# Pairing a minibinder with an exposed strand

The edge of a β-sheet poses a particular chemical problem. Its backbone offers hydrogen bonds that almost any strand could make, so a selective partner must also suit the surrounding side chains, here a mixture of arginines and hydrophobic groups. The target is a bacterial anti-sigma factor antagonist, and its partner is a 63-residue minibinder. Every structure and binding effect described here is computed rather than measured.

Target sequence: MTVSLRGTREVRDKYQIFRLTGLLDAFSEPTFCKVIEGYVEQGPKDVIISLAQIDFIDSSGLGALVKLVKKAKTEGGSLQIVTNARVTQTVKLVRLEKFFSLRSTLEAAIEYLEKA

Starting binder: NKLSKKYPDAKVLIEFNKQGRGTIGMHPPNSNTDLLIFNPKPENLDEIQDLFEKYYKEWLAQQ

Backbone model:
Amino acid sequence: MTVSLRGTREVRDKYQIFRLTGLLDAFSEPTFCKVIEGYVEQGPKDVIISLAQIDFIDSSGLGALVKLVKKAKTEGGSLQIVTNARVTQTVKLVRLEKFFSLRSTLEAAIEYLEKA
Amino acid sequence: NKLSKKYPDAKVLIEFNKQGRGTIGMHPPNSNTDLLIFNPKPENLDEIQDLFEKYYKEWLAQQ
């Protein structure tokens, strides 16, 4: 039996970073979305979600990310997504690539936020 | 609980709703990073303990 979704949360002064592995799908997304929303409410408002090591994401998982973009904006911050080839393909398939702030590496996402 | 007894210097974070959905996490002392496990189940306990031990040992190596 394997844990479905897991990761780390790293807190810095003005942003927080979530690195995820496992499955971001209909089973995991409700808890994932609620937990991240809570951390955005209580902590730094600029968020990086790294999916570089994610094993699977589907439309339910992308829906959660849409909600989190909106939540971060409502709180006065932003959401940066570190992607991989599979995630990018899925985002493009549902035509959300212009809606998300996609970065190819965690370093690029950090540099973007530190320039702001 | 049993996880907090194994890692006395770290904080074990446990949050669940009435439906049993939630998270288990671990926060080593003086760390800016938490390990998070989403929707843990009883059959996952051995894997969760292994993940906690690995994460805690990695933190110890950095001290």

Each variant is built on the baseline, the best design so far, and compared with it.

## Either side of the paired strand

The binder's third strand runs along target residues L5 to V11. G25→I alters the neighbouring second strand, where glycine makes no steady target contact. The mutation is predicted to be advantageous and joins the baseline. Isoleucine only grazes the target's Y39, so its preference for strand geometry may matter more than direct packing.

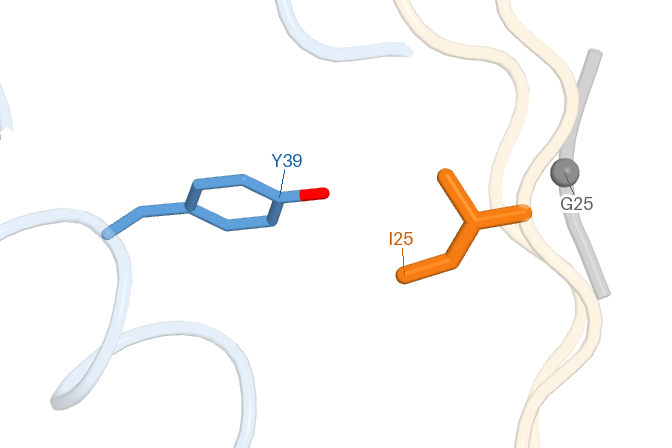
G25→I near target Y39, with the old side chain in gray, the new one in orange and target residues in blue. Here and below, any dashes link polar atoms that lie close in one sampled model; the text goes by what most predictions agree on, which may be fewer bonds.

E47→I replaces a glutamate in the binder's second helix that rests against the target's M1. The predicted effect is damaging. Isoleucine finds no lasting partner, and the salt bridge from binder E58 to target R6 disappears, suggesting that the helix sits differently.

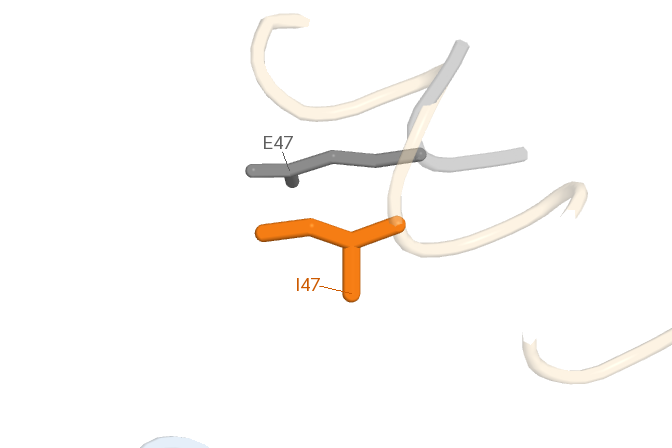
E47→I, with the old binder laid onto the new pose and no target residue close enough to draw.

## The paired strand and its entry loop

Binder N32, in the loop before the third strand, pairs backbone to backbone with target V11 and also hydrogen-bonds to that backbone through its side chain. N32→H is predicted to be damaging. Histidine keeps only the backbone pairing, perhaps because its ring cannot reproduce the amide's geometry.

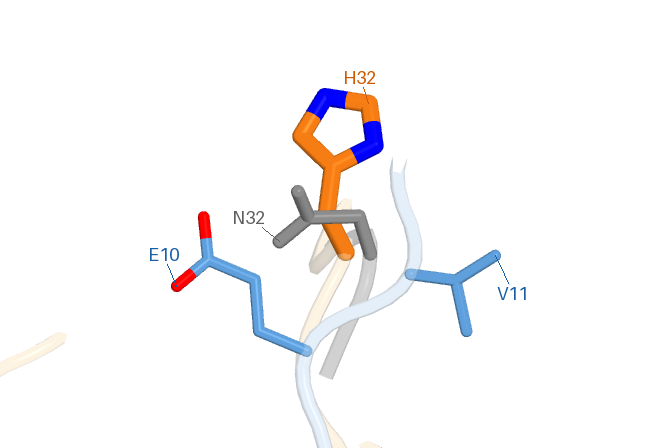
N32→H beside target E10 and V11.

N32→M/Y55→L changes the same asparagine along with a second-helix tyrosine that lies against target R6. The prediction is strongly damaging. Methionine touches V11 but lacks the side-chain hydrogen bond, while leucine still meets R6 and binder E58 loses its salt bridge. Either mutation could be responsible.

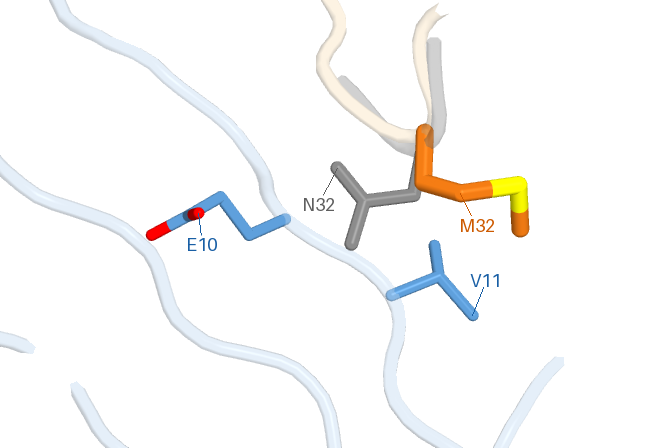
N32→M beside target E10 and V11.

D34→Y removes a third-strand aspartate that holds target R9 through both backbone pairing and a salt bridge. This variant is predicted to be damaging. Tyrosine preserves the pairing and leans on target R9 and V11, but that packing apparently cannot replace the attraction between opposite charges.

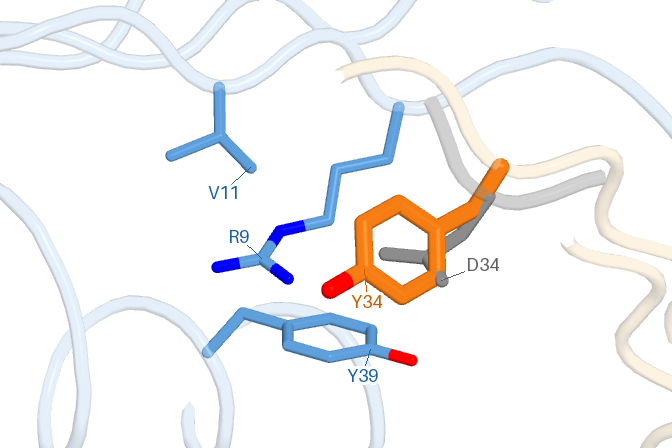
D34→Y among target R9, V11 and Y39.

T23→N/D34→Q puts a neutral amide at that position and also replaces a second-strand threonine touching target V35. Together they are predicted to be highly damaging. The new asparagine still reaches V35, and glutamine hydrogen-bonds to R9 without a salt bridge. Lost charge is a plausible cause, though position 23 may contribute.

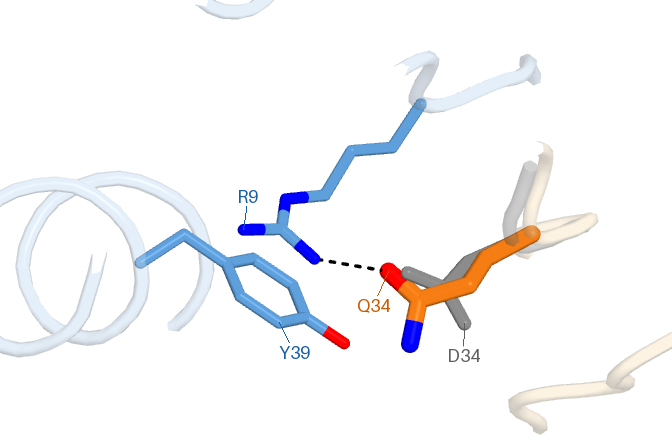
D34→Q with target R9 and Y39.

N32→V swaps the amide that bonds to target V11 for a small, branched hydrocarbon. On this baseline, it is predicted to be damaging. Backbone pairing survives, but the side-chain bond goes, and binder Y55 and E58 lose hold of target R6. The cost may lie in either place.

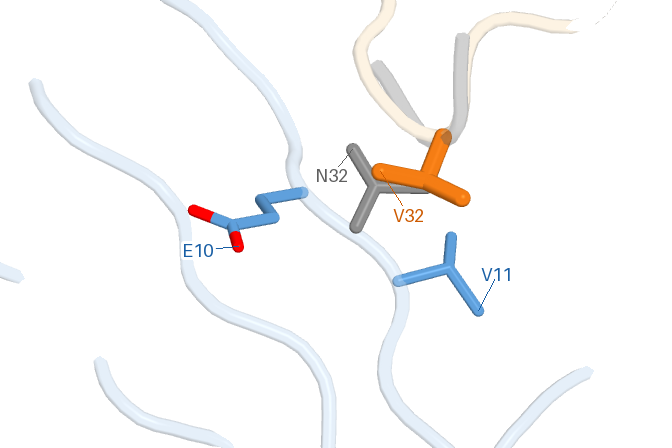
N32→V next to target E10 and V11.

Binder F38 pairs with the backbone of target L5 and nestles among L5, R6 and the target helix residues T31, F32 and V35. F38→S is predicted to be severely damaging. Serine keeps the pairing and adds hydrogen bonds to target T31 and the S28 backbone, yet probably leaves the largely hydrophobic pocket unfilled.

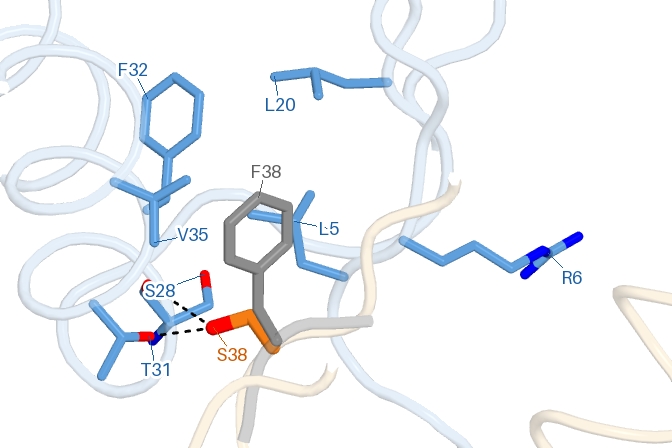
F38→S surrounded by target L5, R6, L20, S28, T31, F32 and V35.

D34→P/N39→L replaces both the partner of target R9 and an asparagine that hydrogen-bonds to target T31 and the F27 backbone. The combination is predicted to be very damaging. No reliable bound arrangement emerges, so new contacts are unknown. Proline lacks both the charge and a backbone NH, making it a likely but unproven cause.

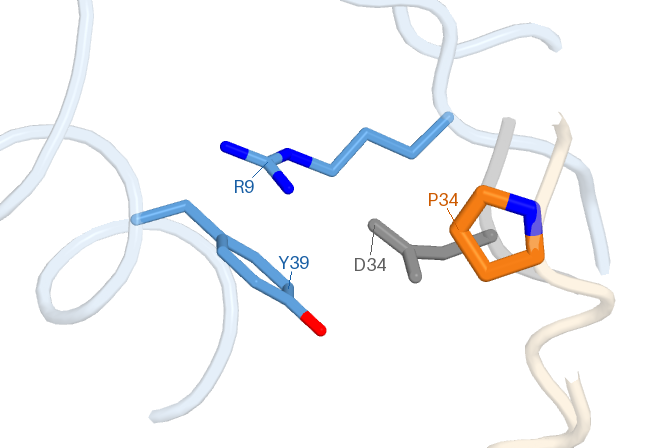
D34→P with target R9 and Y39.

## The strand's far end and the second helix

N39→I/Y55→M changes the asparagine that meets target F27 and T31, plus the tyrosine against target R6. This pair is predicted to be advantageous and enters the baseline. Isoleucine has no steady target contact, while methionine stays on R6. Binder I37 now reaches R6 too, and binder P40 meets F27. The interface may settle more comfortably, but neither mutation can be credited alone.

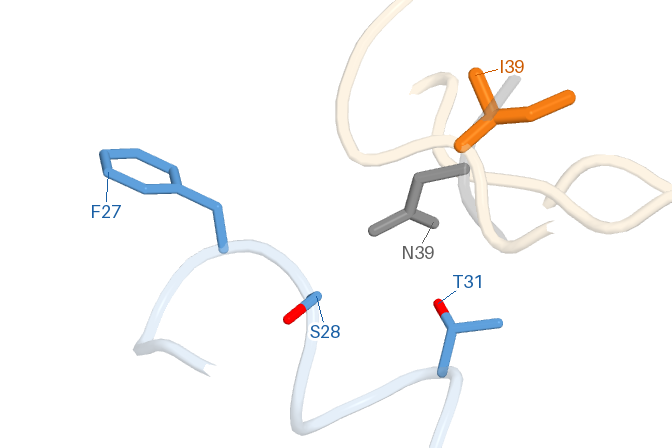
N39→I near target F27, S28 and T31.

I48→A shortens a second-helix side chain that only brushes target S4. The prediction is advantageous, so alanine is carried forward. It makes no persistent contact itself, but binder I25 gains packing with target V35, and binder L35 with target T8, while P40 leaves F27. Less bulk may let the strands sit closer to the target.

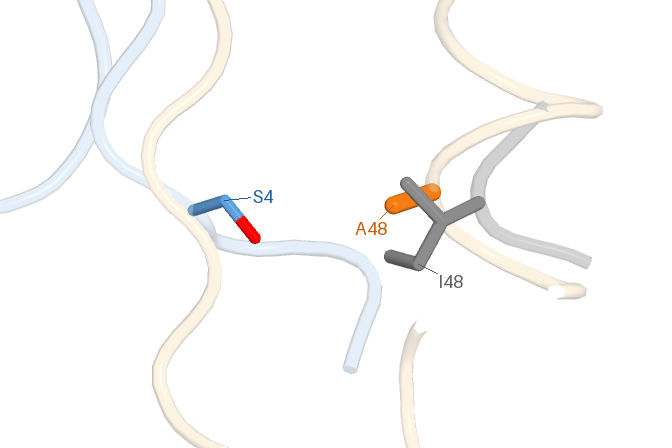
I48→A near target S4.

N44→E/F52→M alters a loop asparagine that skims target M1 and a helix phenylalanine with no stable target contact. Predicted to be advantageous, the variant becomes the baseline. Glutamate just reaches target S4 and methionine has no steady partner, so the contacts do not explain the gain.

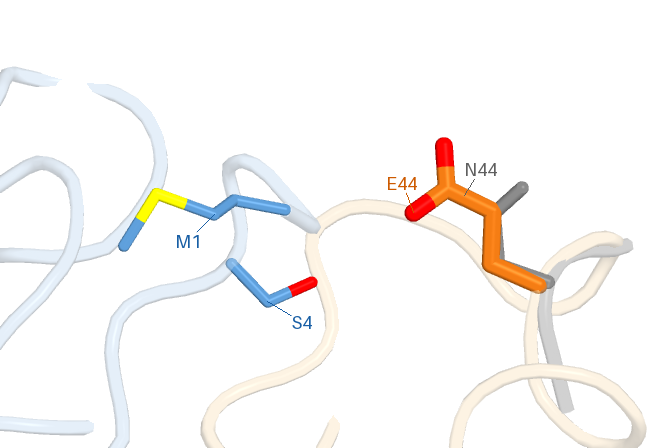
N44→E with target M1 and S4.

## Around the rim

T23→V/W59→Y changes a threonine lightly touching target T31 and V35, and a helix tryptophan without lasting target contact. The pair is predicted to be tolerated, with no clear gain, and the baseline stays. Valine, similar in shape to threonine, rests on V35, and tyrosine makes no steady contact. Small gains and losses elsewhere may cancel.

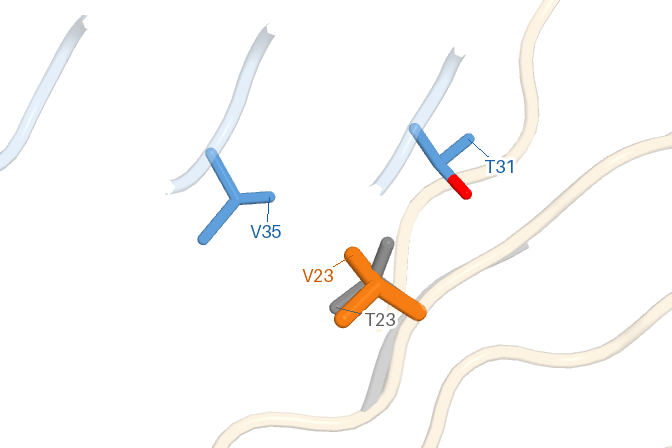
T23→V beside target T31 and V35.

N32→V returns on the current baseline, where asparagine still bonds to the backbone of target V11. Here it is predicted to be tolerated, though it is not kept. Valine retains the backbone pairing and now also packs against V11, with no contacts lost elsewhere. The cost of losing the amide seems to depend on the rest of the binder.

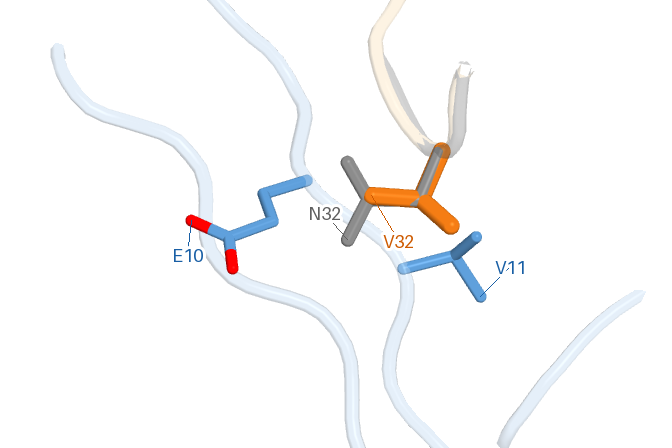
N32→V alongside target E10 and V11.

S31→T/Q62→E alters a binder loop and the end of the second helix, neither residue in steady contact with the target. The predicted effect is neutral, leaving the baseline unchanged. The replacements also stay out of the interface, which probably explains the indifference.

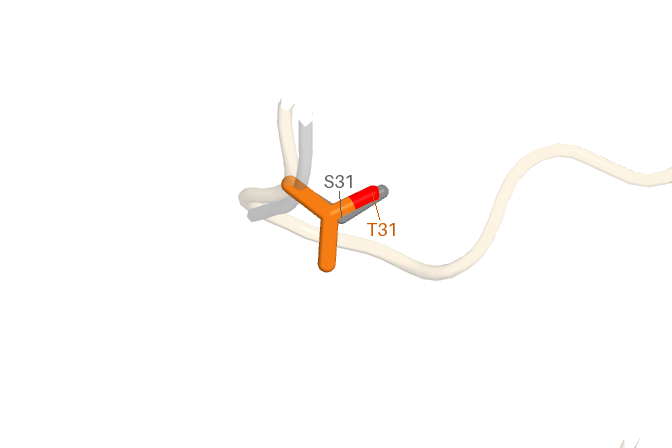
S31→T, with no target residue near enough to draw.

N17→D adds a charge to the binder's first strand, where asparagine grazes target T31. It is predicted to be tolerated but is not adopted. Aspartate makes the same faint contact, while binder R21 moves from target F27 to P30, perhaps an even trade.

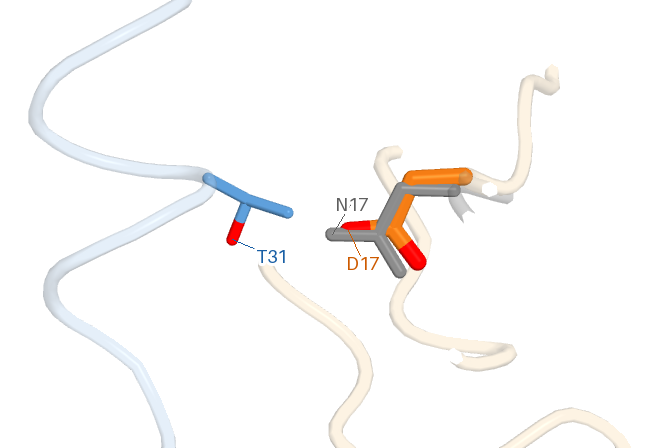
N17→D near target T31.

## What the target wants

The best design carries G25→I/N39→I/N44→E/I48→A/F52→M/Y55→M. Together these are predicted to be strongly advantageous over the start, and the interface is modelled with confidence.

Final binder: NKLSKKYPDAKVLIEFNKQGRGTIIMHPPNSNTDLLIFIPKPEELDEAQDLMEKMYKEWLAQQ

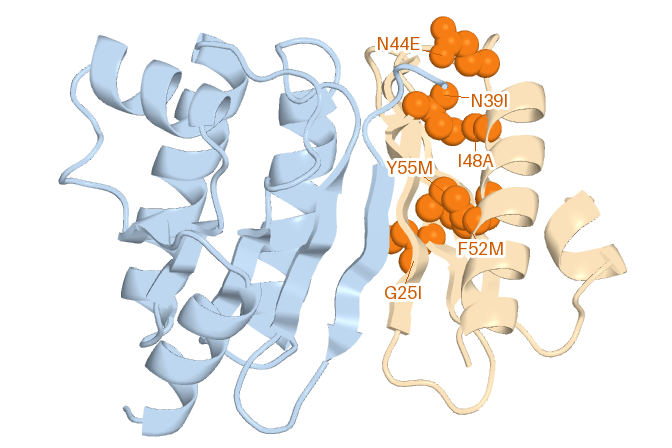
The final complex, with the target in pale blue, the binder in pale orange and side chains that differ from the start as orange spheres.

The predictions favor a binder whose backbone at positions 32, 34, 36 and 38 pairs with target V11, R9, G7 and L5. Along that stretch, they favor a negative charge at 34 facing R9 and a large hydrophobic side chain, here phenylalanine, at 38 against the target helix. Asparagine is the most dependable choice at 32, although valine can match it in some settings.

Around this core, the favored binder has isoleucine at 25 and a small residue at 48. Its L51 and M55 cover target R6, and its R21 holds target F27. The predictions argue against removing the charge at 34, placing a small polar residue at 38 or isoleucine at 47, and probably against proline in the paired strand. An added hydrogen bond or packing contact appears to be worth little if it costs the chemistry that already suits the site.